# Shaping a nanobody against an ArsR-type helix-turn-helix domain

How does a protein grip a surface where helices, loops and strands meet? This site on a bacterial HTH ArsR-type domain-containing protein mixes exposed backbone, aromatic rings and charged side chains. A binder must cover the nonpolar parts while giving buried polar groups new partners in place of water.

Target sequence: MKAAARKIGSVAGDLMPLDQLREAAERLKCTAHPHRLRIIEILFQGNFSVDEIASLCGLSQPATSGHLRLMEAKGLLKSQRAGRAVYYSVAAPQLKGIIDCVHALVSEI

Starting nanobody (VHH): QVQLVESGGGLVQAGGSLRLSCAASRRTSSINAMAWFRQAPGKEREFVAKISLAIDFTTYGDSVKGRFTISRDNAEYLVYLQMDSLKPEDTAVYYCAAQGRWTADDSGPIEFYWGQGTQVTVSS

Predicted structure:
């Protein structure tokens, strides 16, 4: 992978290469869902199993698992089996910035 | 390493109540949840109750739902198990457990810590 010389003069001052923006956009699209945003909020509070996340979100277990697997596949979350449960955690700490922005966007003054 | 100390076990008559306490030796953000398990002679260890420390989210085993309540003191990493309407079938050694926090920086297994256990005996 990869061209080491992607930075191009004035266009690349502080601008990211377009292929990096494409990858970032895919990750951002993954966060653009109310249930997935709620899951991220929950996982910044601690580690929870699929059943616990489903209960906290008011979702069915299959729907919850679908969201979690999608976010894990995009590198946003990670999981680990511990005993009889699979636990999830945030894998990309930068998600905190996204959540903070979301909260600011919807706040009333 | 987290050390856990249980207290409050003992002998109680059926229909009675008992309150177990568990204290964690460290006051750190490294603990994600605390829980109670129990083991009766000749049986497998059974999940009783769990509390997630950041948001006080609680879950219960089916055999104790509606009779037992897990709670905690935020300031001291003290966790309580209030056991009401006790039955002889609740007789067991009760173990406190702590689940370590697992963050983006952690690559190893989720850590679990166990207490020595406290005996609860419910007589008919």
């Amino acid at each position: 992978m990869k061209a080491a010389a992607r930075k191009i003069g004035s266009v690349a001052g502080d601008l990211m290469p377009l292929d990096q923006l494409r990858e970032a956009a895919e990750r951002l699209k993954c966060t653009a869902h109310p249930h997935r945003l709620r899951i991220i909020e929950i996982l910044f509070q601690g580690n929870f199993s699929v059943d616990e996340i489903a209960s906290l979100c008011g979702l069915s277990q299959p729907a919850t698992s679908g969201h979690l697997r999608l976010m894990e596949a995009k590198g946003l979350l990670k999981s680990q089996r511990a005993g009889r449960a699979v636990y999830y955690s945030v894998a990309a700490p930068q998600l905190k910035g996204i959540i903070d922005c979301v909260h600011a966007l919807v706040s009333e003054i | 390493q987290v050390q856990l100390v249980e207290s409050g076990g003992g002998l109680v008559q059926a229909g009675g109540s008992l309150r177990l306490s568990c204290a964690a030796s460290r006051r750190t953000s490294s603990i994600n949840a605390m829980a109670w398990f129990r083991q009766a002679p000749g049986k497998e260890r059974e999940f009783v109750a769990k509390i997630s420390l950041a948001i006080d989210f609680t879950t219960y085993g089916d055999s104790v739902k509606g009779r037992f309540t897990i709670s905690r003191d935020n300031a001291e990493y003290l966790v309580y198990l209030q056991m009401d309407s006790l039955k002889p079938e609740d007789t067991a050694v009760y173990y406190c457990a702590a689940q370590g926090r697992w963050t983006a920086d952690d690559s190893g297994p989720i850590e679990f810590y166990w207490g020595q256990g406290t005996q609860v005996t419910v007589s008919s």

Residues are numbered sequentially along each chain, not by an antibody scheme. All structures here are computed, and every verdict on binding rests on a prediction of the interface rather than a measurement.

Initially, the binder's CDR1 loop touches target N47, CDR2 faces target F48 and the helical residues Q45, E52, S55 and L56, and CDR3 lies along the target's strands. Each design modifies the reference, meaning the best sequence so far, and is compared with it. Substitutions always refer to the binder.

## 1. N32L + S52A + W102F + D106N

This design is predicted to bind far worse and has no reliable pose. In the reference, binder N32 hydrogen-bonds to the backbone of target N47, which a leucine side chain cannot do. Binder W102 rests against target K78, S79, Q80 and S89, a patch that phenylalanine may cover less fully. Binder S52 and D106 also make contacts, so no single cause stands out.

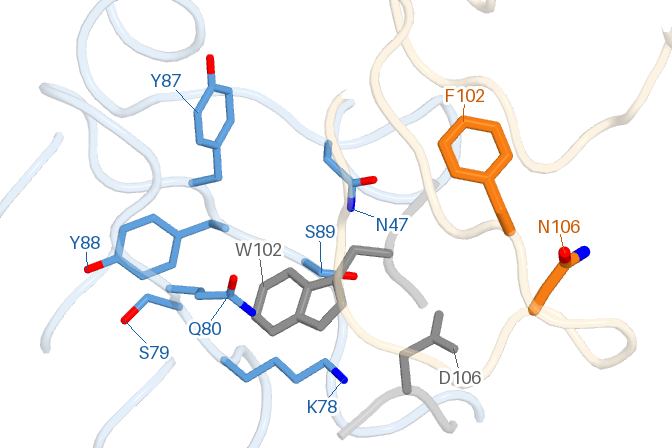
W102F and D106N are overlaid on the reference pose near target K78, Q80 and S89, with old side chains gray, new ones orange and target residues blue. Throughout, dashed lines are the polar contacts of just the one model drawn; the discussion ignores those that don't recur across predictions.

## 2. N32Q + W102H

The modelled interaction gets much weaker, and the binder cannot be placed with confidence. Glutamine holds its amide farther out than binder N32 does, while histidine is smaller and more polar than W102. Either could spoil the fit around target N47.

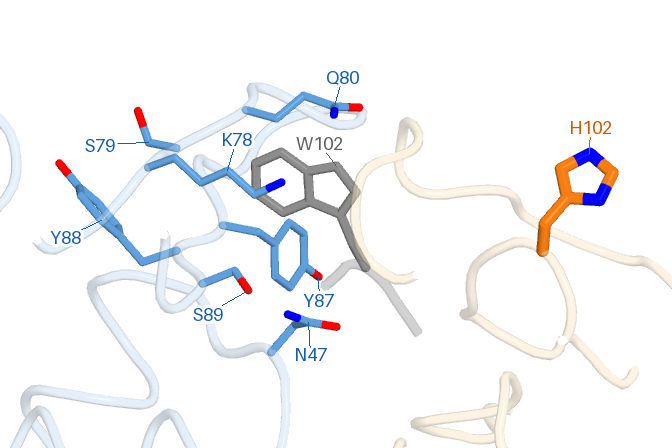
W102H is overlaid on the reference pose beside target N47, K78, Q80 and S89.

## 3. N32D + P109A

These substitutions are expected to reduce affinity. Binder D32 keeps a hydrogen bond to the target's N47 backbone but packs against G46 instead of N47. Position 109 only grazes target Q80, before and after. The cost may come from the added charge or from loosening CDR3.

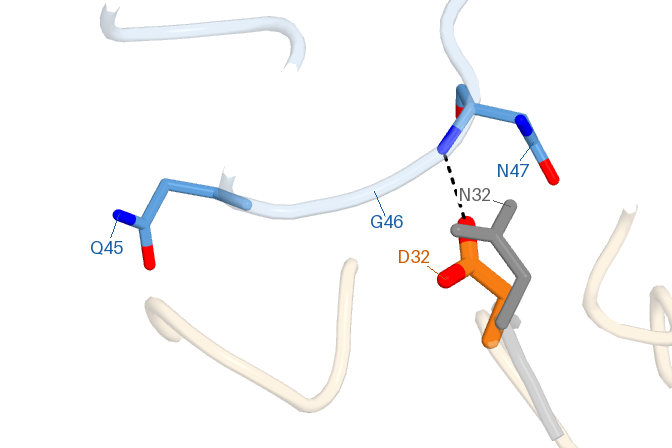
N32D is shown with target Q45, G46 and N47.

## 4. T59V

Predicted binding is essentially unchanged. Valine replaces a hydroxyl with a methyl in CDR2, and both residues merely brush target E52. The starting sequence remains the reference.

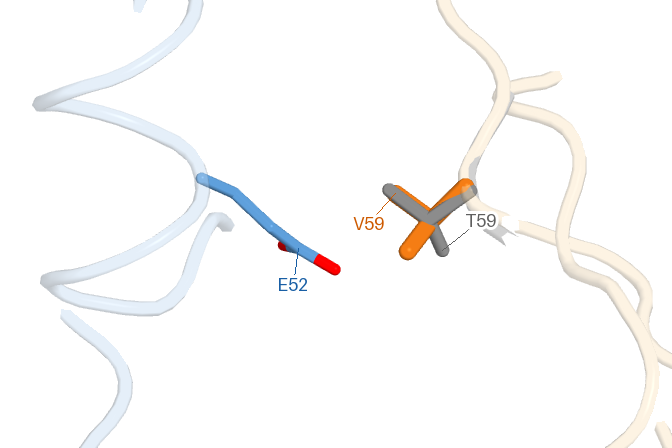
T59V is shown beside target E52.

## 5. K50H + I110N

The pair is predicted to bind much worse, leaving no dependable pose. Binder K50 forms a salt bridge with target E52 and a hydrogen bond to Y87, and histidine is shorter and mostly neutral. Asparagine also removes much of the nonpolar surface that binder I110 lays against target Q80 and Y87. Either loss could matter.

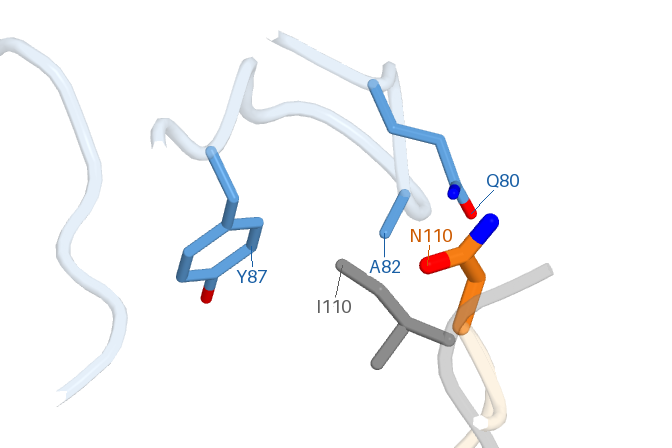
I110N is overlaid on the reference pose near target Q80, A82 and Y87.

## 6. F57P + G100Y + A104V + P109L

A large reduction in affinity is expected, and the pose becomes uncertain. Proline removes the ring that binder F57 sets against target E52, S55 and L56. Valine may crowd the spot where binder A104 meets target A91 and P93. Positions 100 and 109 have little target contact but could reshape CDR3.

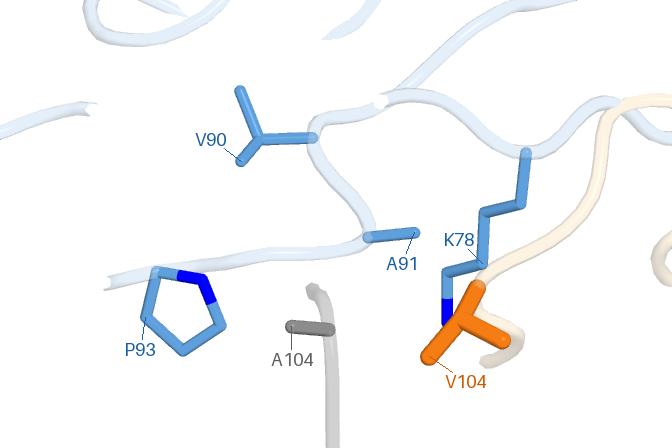
A104V is overlaid on the reference pose among target K78, V90, A91 and P93.

## 7. A54G + E111K

The modelled interaction gets stronger, and this design becomes the reference. Glycine gives up most of binder A54's contact with target Q45, while binder N32 gains packing against target G46. Position 111 reverses charge but has no lasting target contact in either form. These contacts do not readily explain the gain.

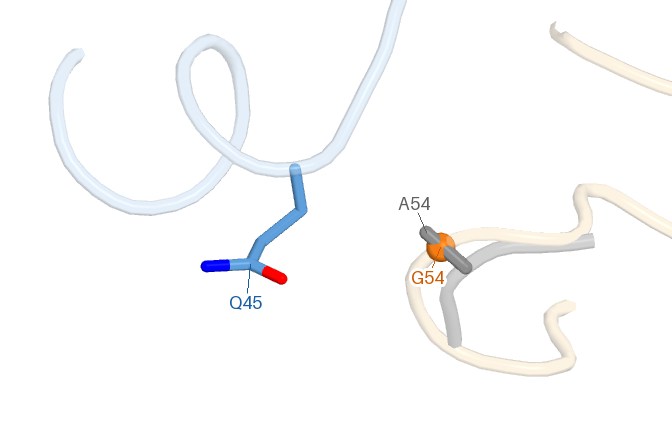
A54G is shown next to target Q45.

## 8. K50Y + F57A

Binding is predicted to be far worse, with no trustworthy pose. Tyrosine cannot reproduce binder K50's salt bridge to target E52. Alanine strips away the F57 ring, which in this reference covers target F48, E52 and L56. Charge pairing and packing around the same glutamate are thus compromised together.

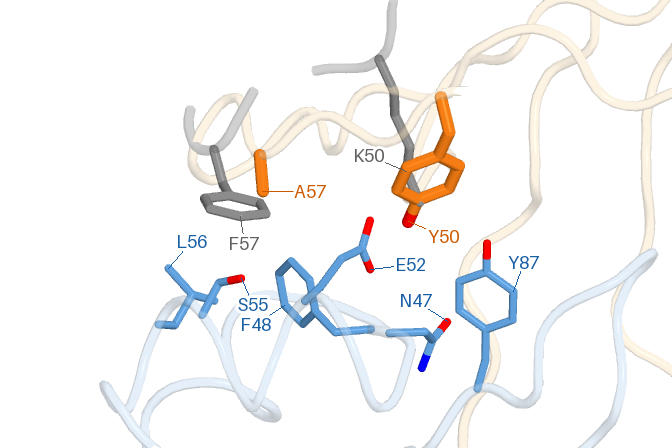
K50Y and F57A are shown with target F48, E52, L56 and Y87.

## 9. I55V + I110P

The modelled interaction becomes much weaker. Binder V55 retains isoleucine's contacts with target Q45, F48 and L56. Binder P110, however, loses the backbone hydrogen bond to target Q80 and the packing on Q80 and Y87, meeting A82 instead. Binder W102 also slips off target K78 and S79. Proline has no backbone NH to donate, making it the likelier cause.

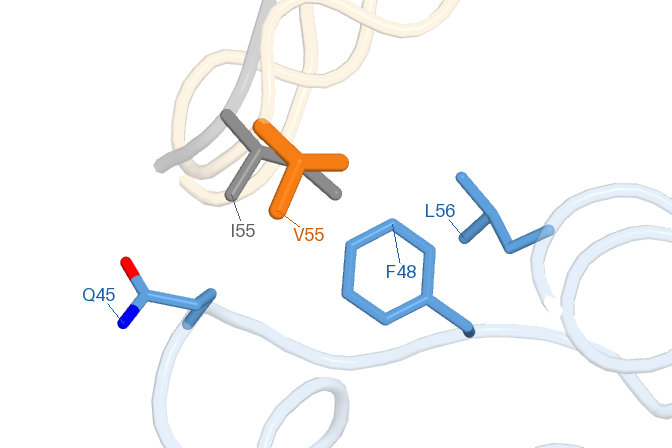
I55V is shown against target Q45, F48 and L56.

## 10. S52H

This substitution is expected to enhance affinity and is carried forward. Binder S52 packs only against target F48, whereas histidine keeps that contact, packs against E52 and hydrogen-bonds to it. Binder K50 also regains its hydrogen bond to target Y87. A polar ring seems well suited to a spot between an aromatic side chain and a carboxylate.

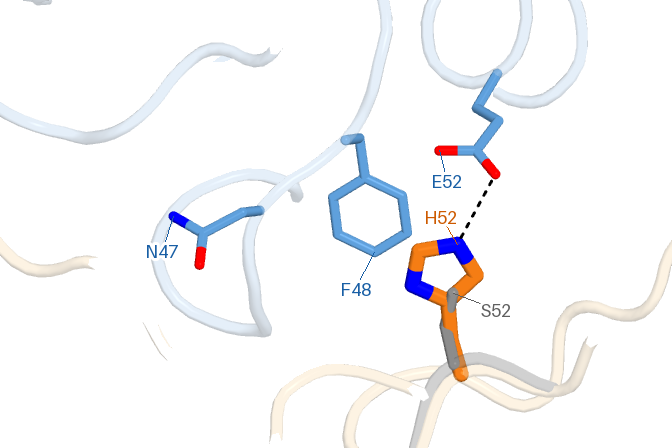
S52H is shown with target N47, F48 and E52.

## 11. I110W + F112Y

The design is predicted to bind much worse. Binder W110 reaches target N47, Q80, A82 and Y87, but its backbone bond to Q80 gives way to a side-chain bond. Y112 largely loses target A82. Backbone bonds from binder W102 to target S89 and from binder T103 to target K78 disappear too, suggesting that the added bulk displaces CDR3.

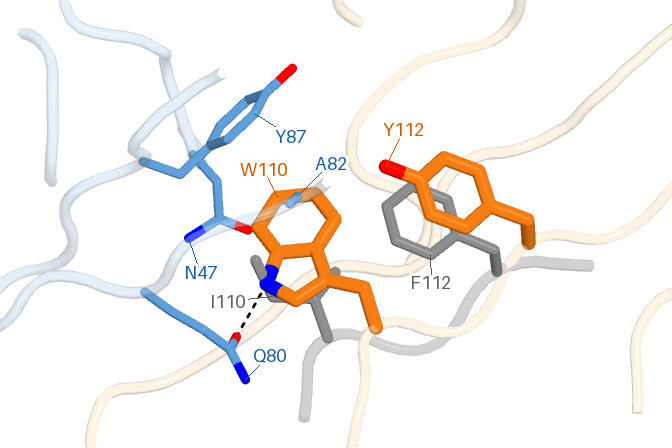
I110W and F112Y are shown near target N47, Q80, A82 and Y87.

## 12. I55E + F57L

Affinity is expected to fall sharply, and no convincing pose emerges. Binder I55 sits against target I42, Q45 and F48, a largely nonpolar setting where a carboxylate would be costly to bury. Leucine also offers less flat surface than binder F57 to target E52, S55 and L56.

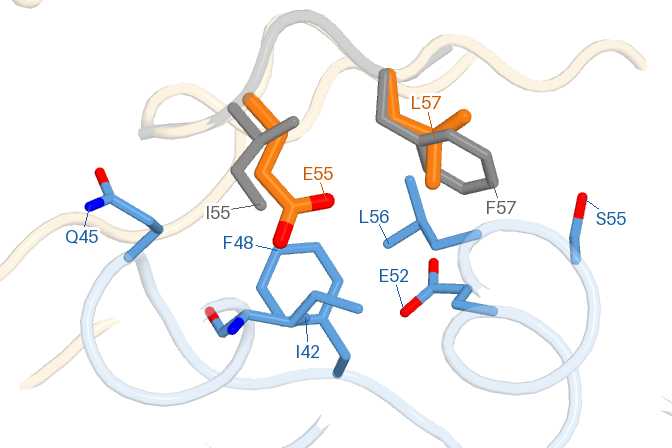
I55E and F57L are overlaid on the reference pose near target I42, Q45, F48, E52 and L56.

## 13. F112W

The modelled interaction stays about as strong, so the reference is kept. The larger CDR3 ring leaves target A82 and only skims Y87. This position appears to tolerate tryptophan without profiting from it.

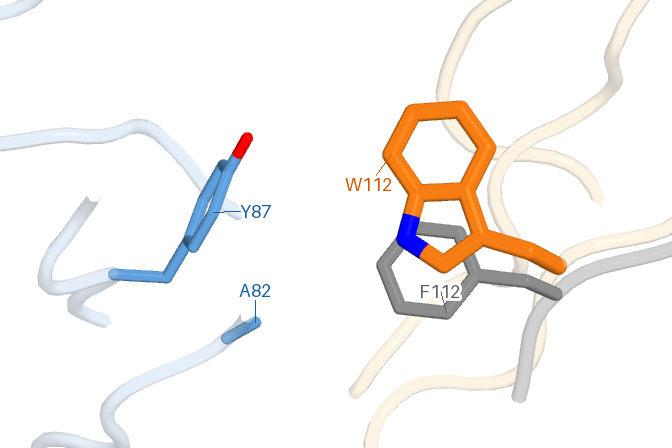
F112W is shown with target A82 and Y87.

## 14. H52F + G54A + G100P + D105Y

This combination is predicted to bind far worse. Binder F52 still packs against target F48 and E52 but cannot hydrogen-bond to the carboxylate. The other substituted residues make only glancing contacts, yet binder W102 loses target K78 and S79. Both the missing bond and a distorted CDR3 are plausible causes.

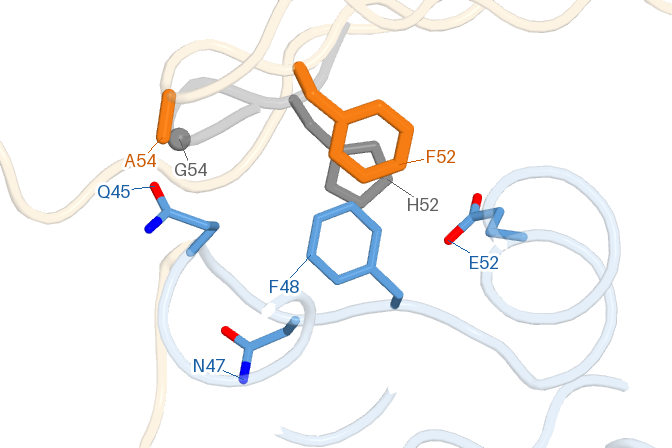
H52F and G54A are shown with target Q45, F48 and E52.

## 15. G54P + R101S + T103W + G108S

A much weaker modelled interaction follows. Binder P54 packs against target Q45, and S108 preserves the backbone bond to target Q80. However, binder S101 loses arginine's hydrogen bond to the target's F44 backbone, and W103 loses the backbone bond to target K78. With binder A104 also leaving target P93, this stretch of CDR3 appears poorly seated.

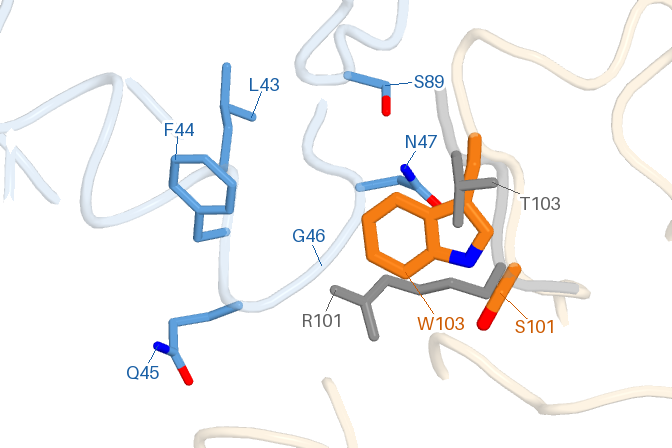
T103W and R101S are shown near target L43, F44, G46, N47 and S89.

## 16. N32S + H52Y

The pair is expected to reduce affinity. Binder Y52 keeps histidine's contacts with target F48 and E52 and adds a hydrogen bond to the N47 backbone, while binder S32 bonds to the N47 side chain instead of its backbone. Bonds from binder K50 to target Y87 and binder R101 to target F44 vanish. The new hydrogen bonds apparently do not repay the rearrangement.

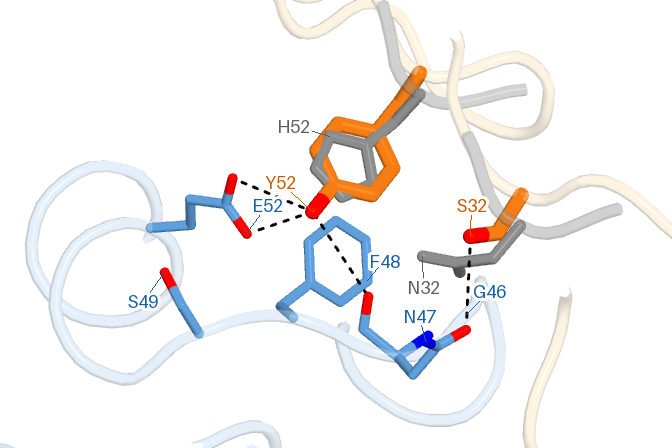
H52Y and N32S are shown around target N47, F48 and E52.

## 17. P109G

The modelled interaction gets weaker. Neither residue does more than graze target Q80, but binder D106 and G108 lose their backbone bonds to target K78 and Q80, respectively. Proline probably serves by holding CDR3 in shape, so that its neighbours can bond.

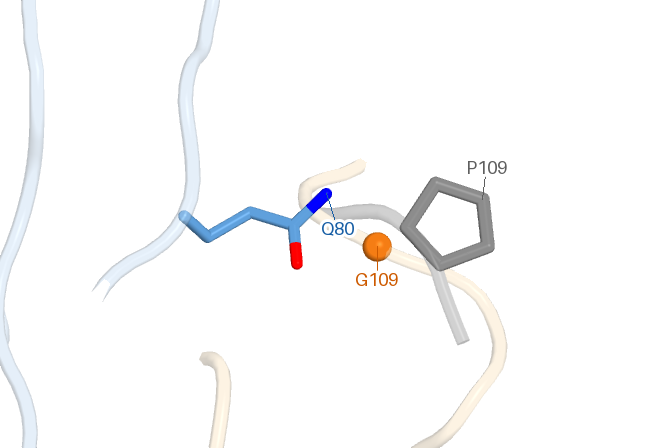
P109G is shown beside target Q80.

## 18. N32D + R101F

This design is predicted to bind worse. Binder D32 hydrogen-bonds to both the backbone and side chain of target N47. Binder F101 gives up arginine's bond to target F44 and its packing on G46, gaining only light contacts. N32D also appears in design 3, which casts suspicion on it without isolating its effect.

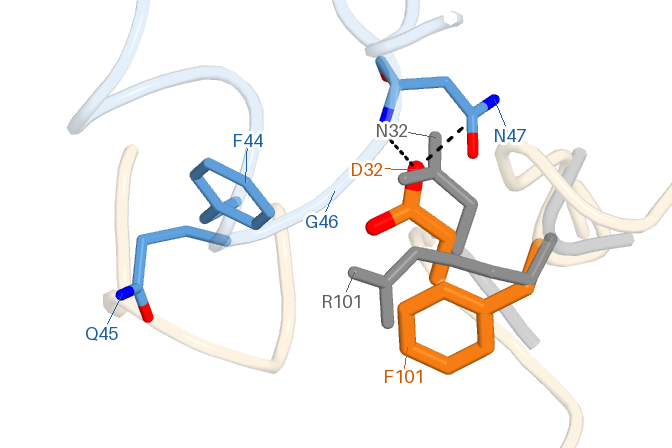
N32D and R101F are shown along target F44, Q45, G46 and N47.

## 19. G54A + T59V + G100L + R101I

These substitutions are expected to enhance affinity, and the design becomes the reference. Binder A54 packs against target Q45 again, V59 now packs against target E52, and I55 shifts from target I42 to L56. Binder L100 and I101 only brush target N47, so arginine's bond to target F44 is evidently dispensable here. Better CDR2 packing may contribute, but T59V alone is neutral in design 4, and no single substitution can take the credit.

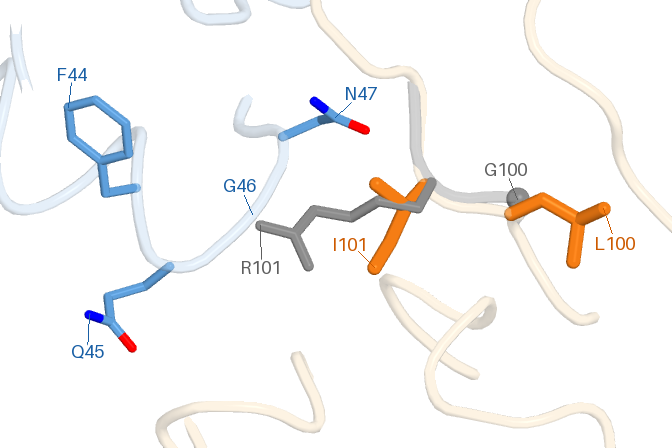
R101I and G100L are shown along target F44, Q45, G46 and N47.

## The resulting binder

Design 19 is the best overall, with a confidently modelled interface, and is predicted to bind far better than the start. It carries S52H + T59V + G100L + R101I + E111K, with position 54 back to alanine.

Final sequence: QVQLVESGGGLVQAGGSLRLSCAASRRTSSINAMAWFRQAPGKEREFVAKIHLAIDFTVYGDSVKGRFTISRDNAEYLVYLQMDSLKPEDTAVYYCAAQLIWTADDSGPIKFYWGQGTQVTVSS

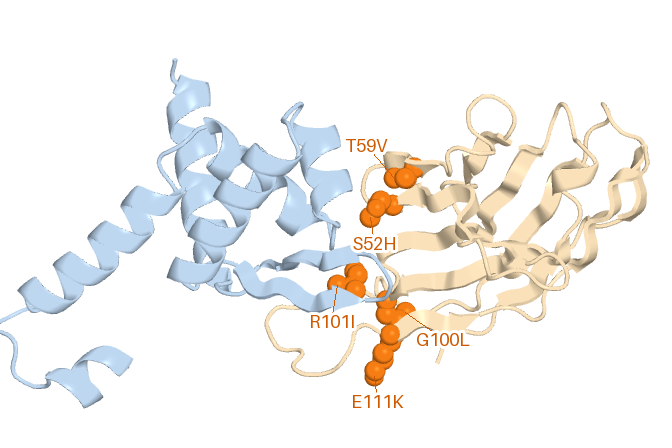
The final complex shows the target in pale blue, the binder in pale orange and side chains that differ from the start as orange spheres.

## What this target wants

Around target F48 and E52, the predictions favor a positive charge at binder K50 and a compact, hydrogen-bonding ring at H52, the only substitution predicted to help on its own. Nonpolar binder I55 and F57 cover the adjoining helical surface, and N32 supplies a short, neutral amide for the target's N47 backbone.

Along the target's strands, they favor a CDR3 that keeps its backbone bonds to K78, Q80 and S89. The binder's broad W102, small A104 and branched I110 provide the packing, while P109 appears to maintain the shape.

The changes to avoid, mostly inferred from combined substitutions, are smaller side chains at binder positions 57 and 102, loss of charge at 50, negative charge at 32 or 55, tryptophan at 103 or 110, and proline at 110. Above all, the predictions favor keeping the CDR3 backbone seated over adding side-chain contacts that displace it.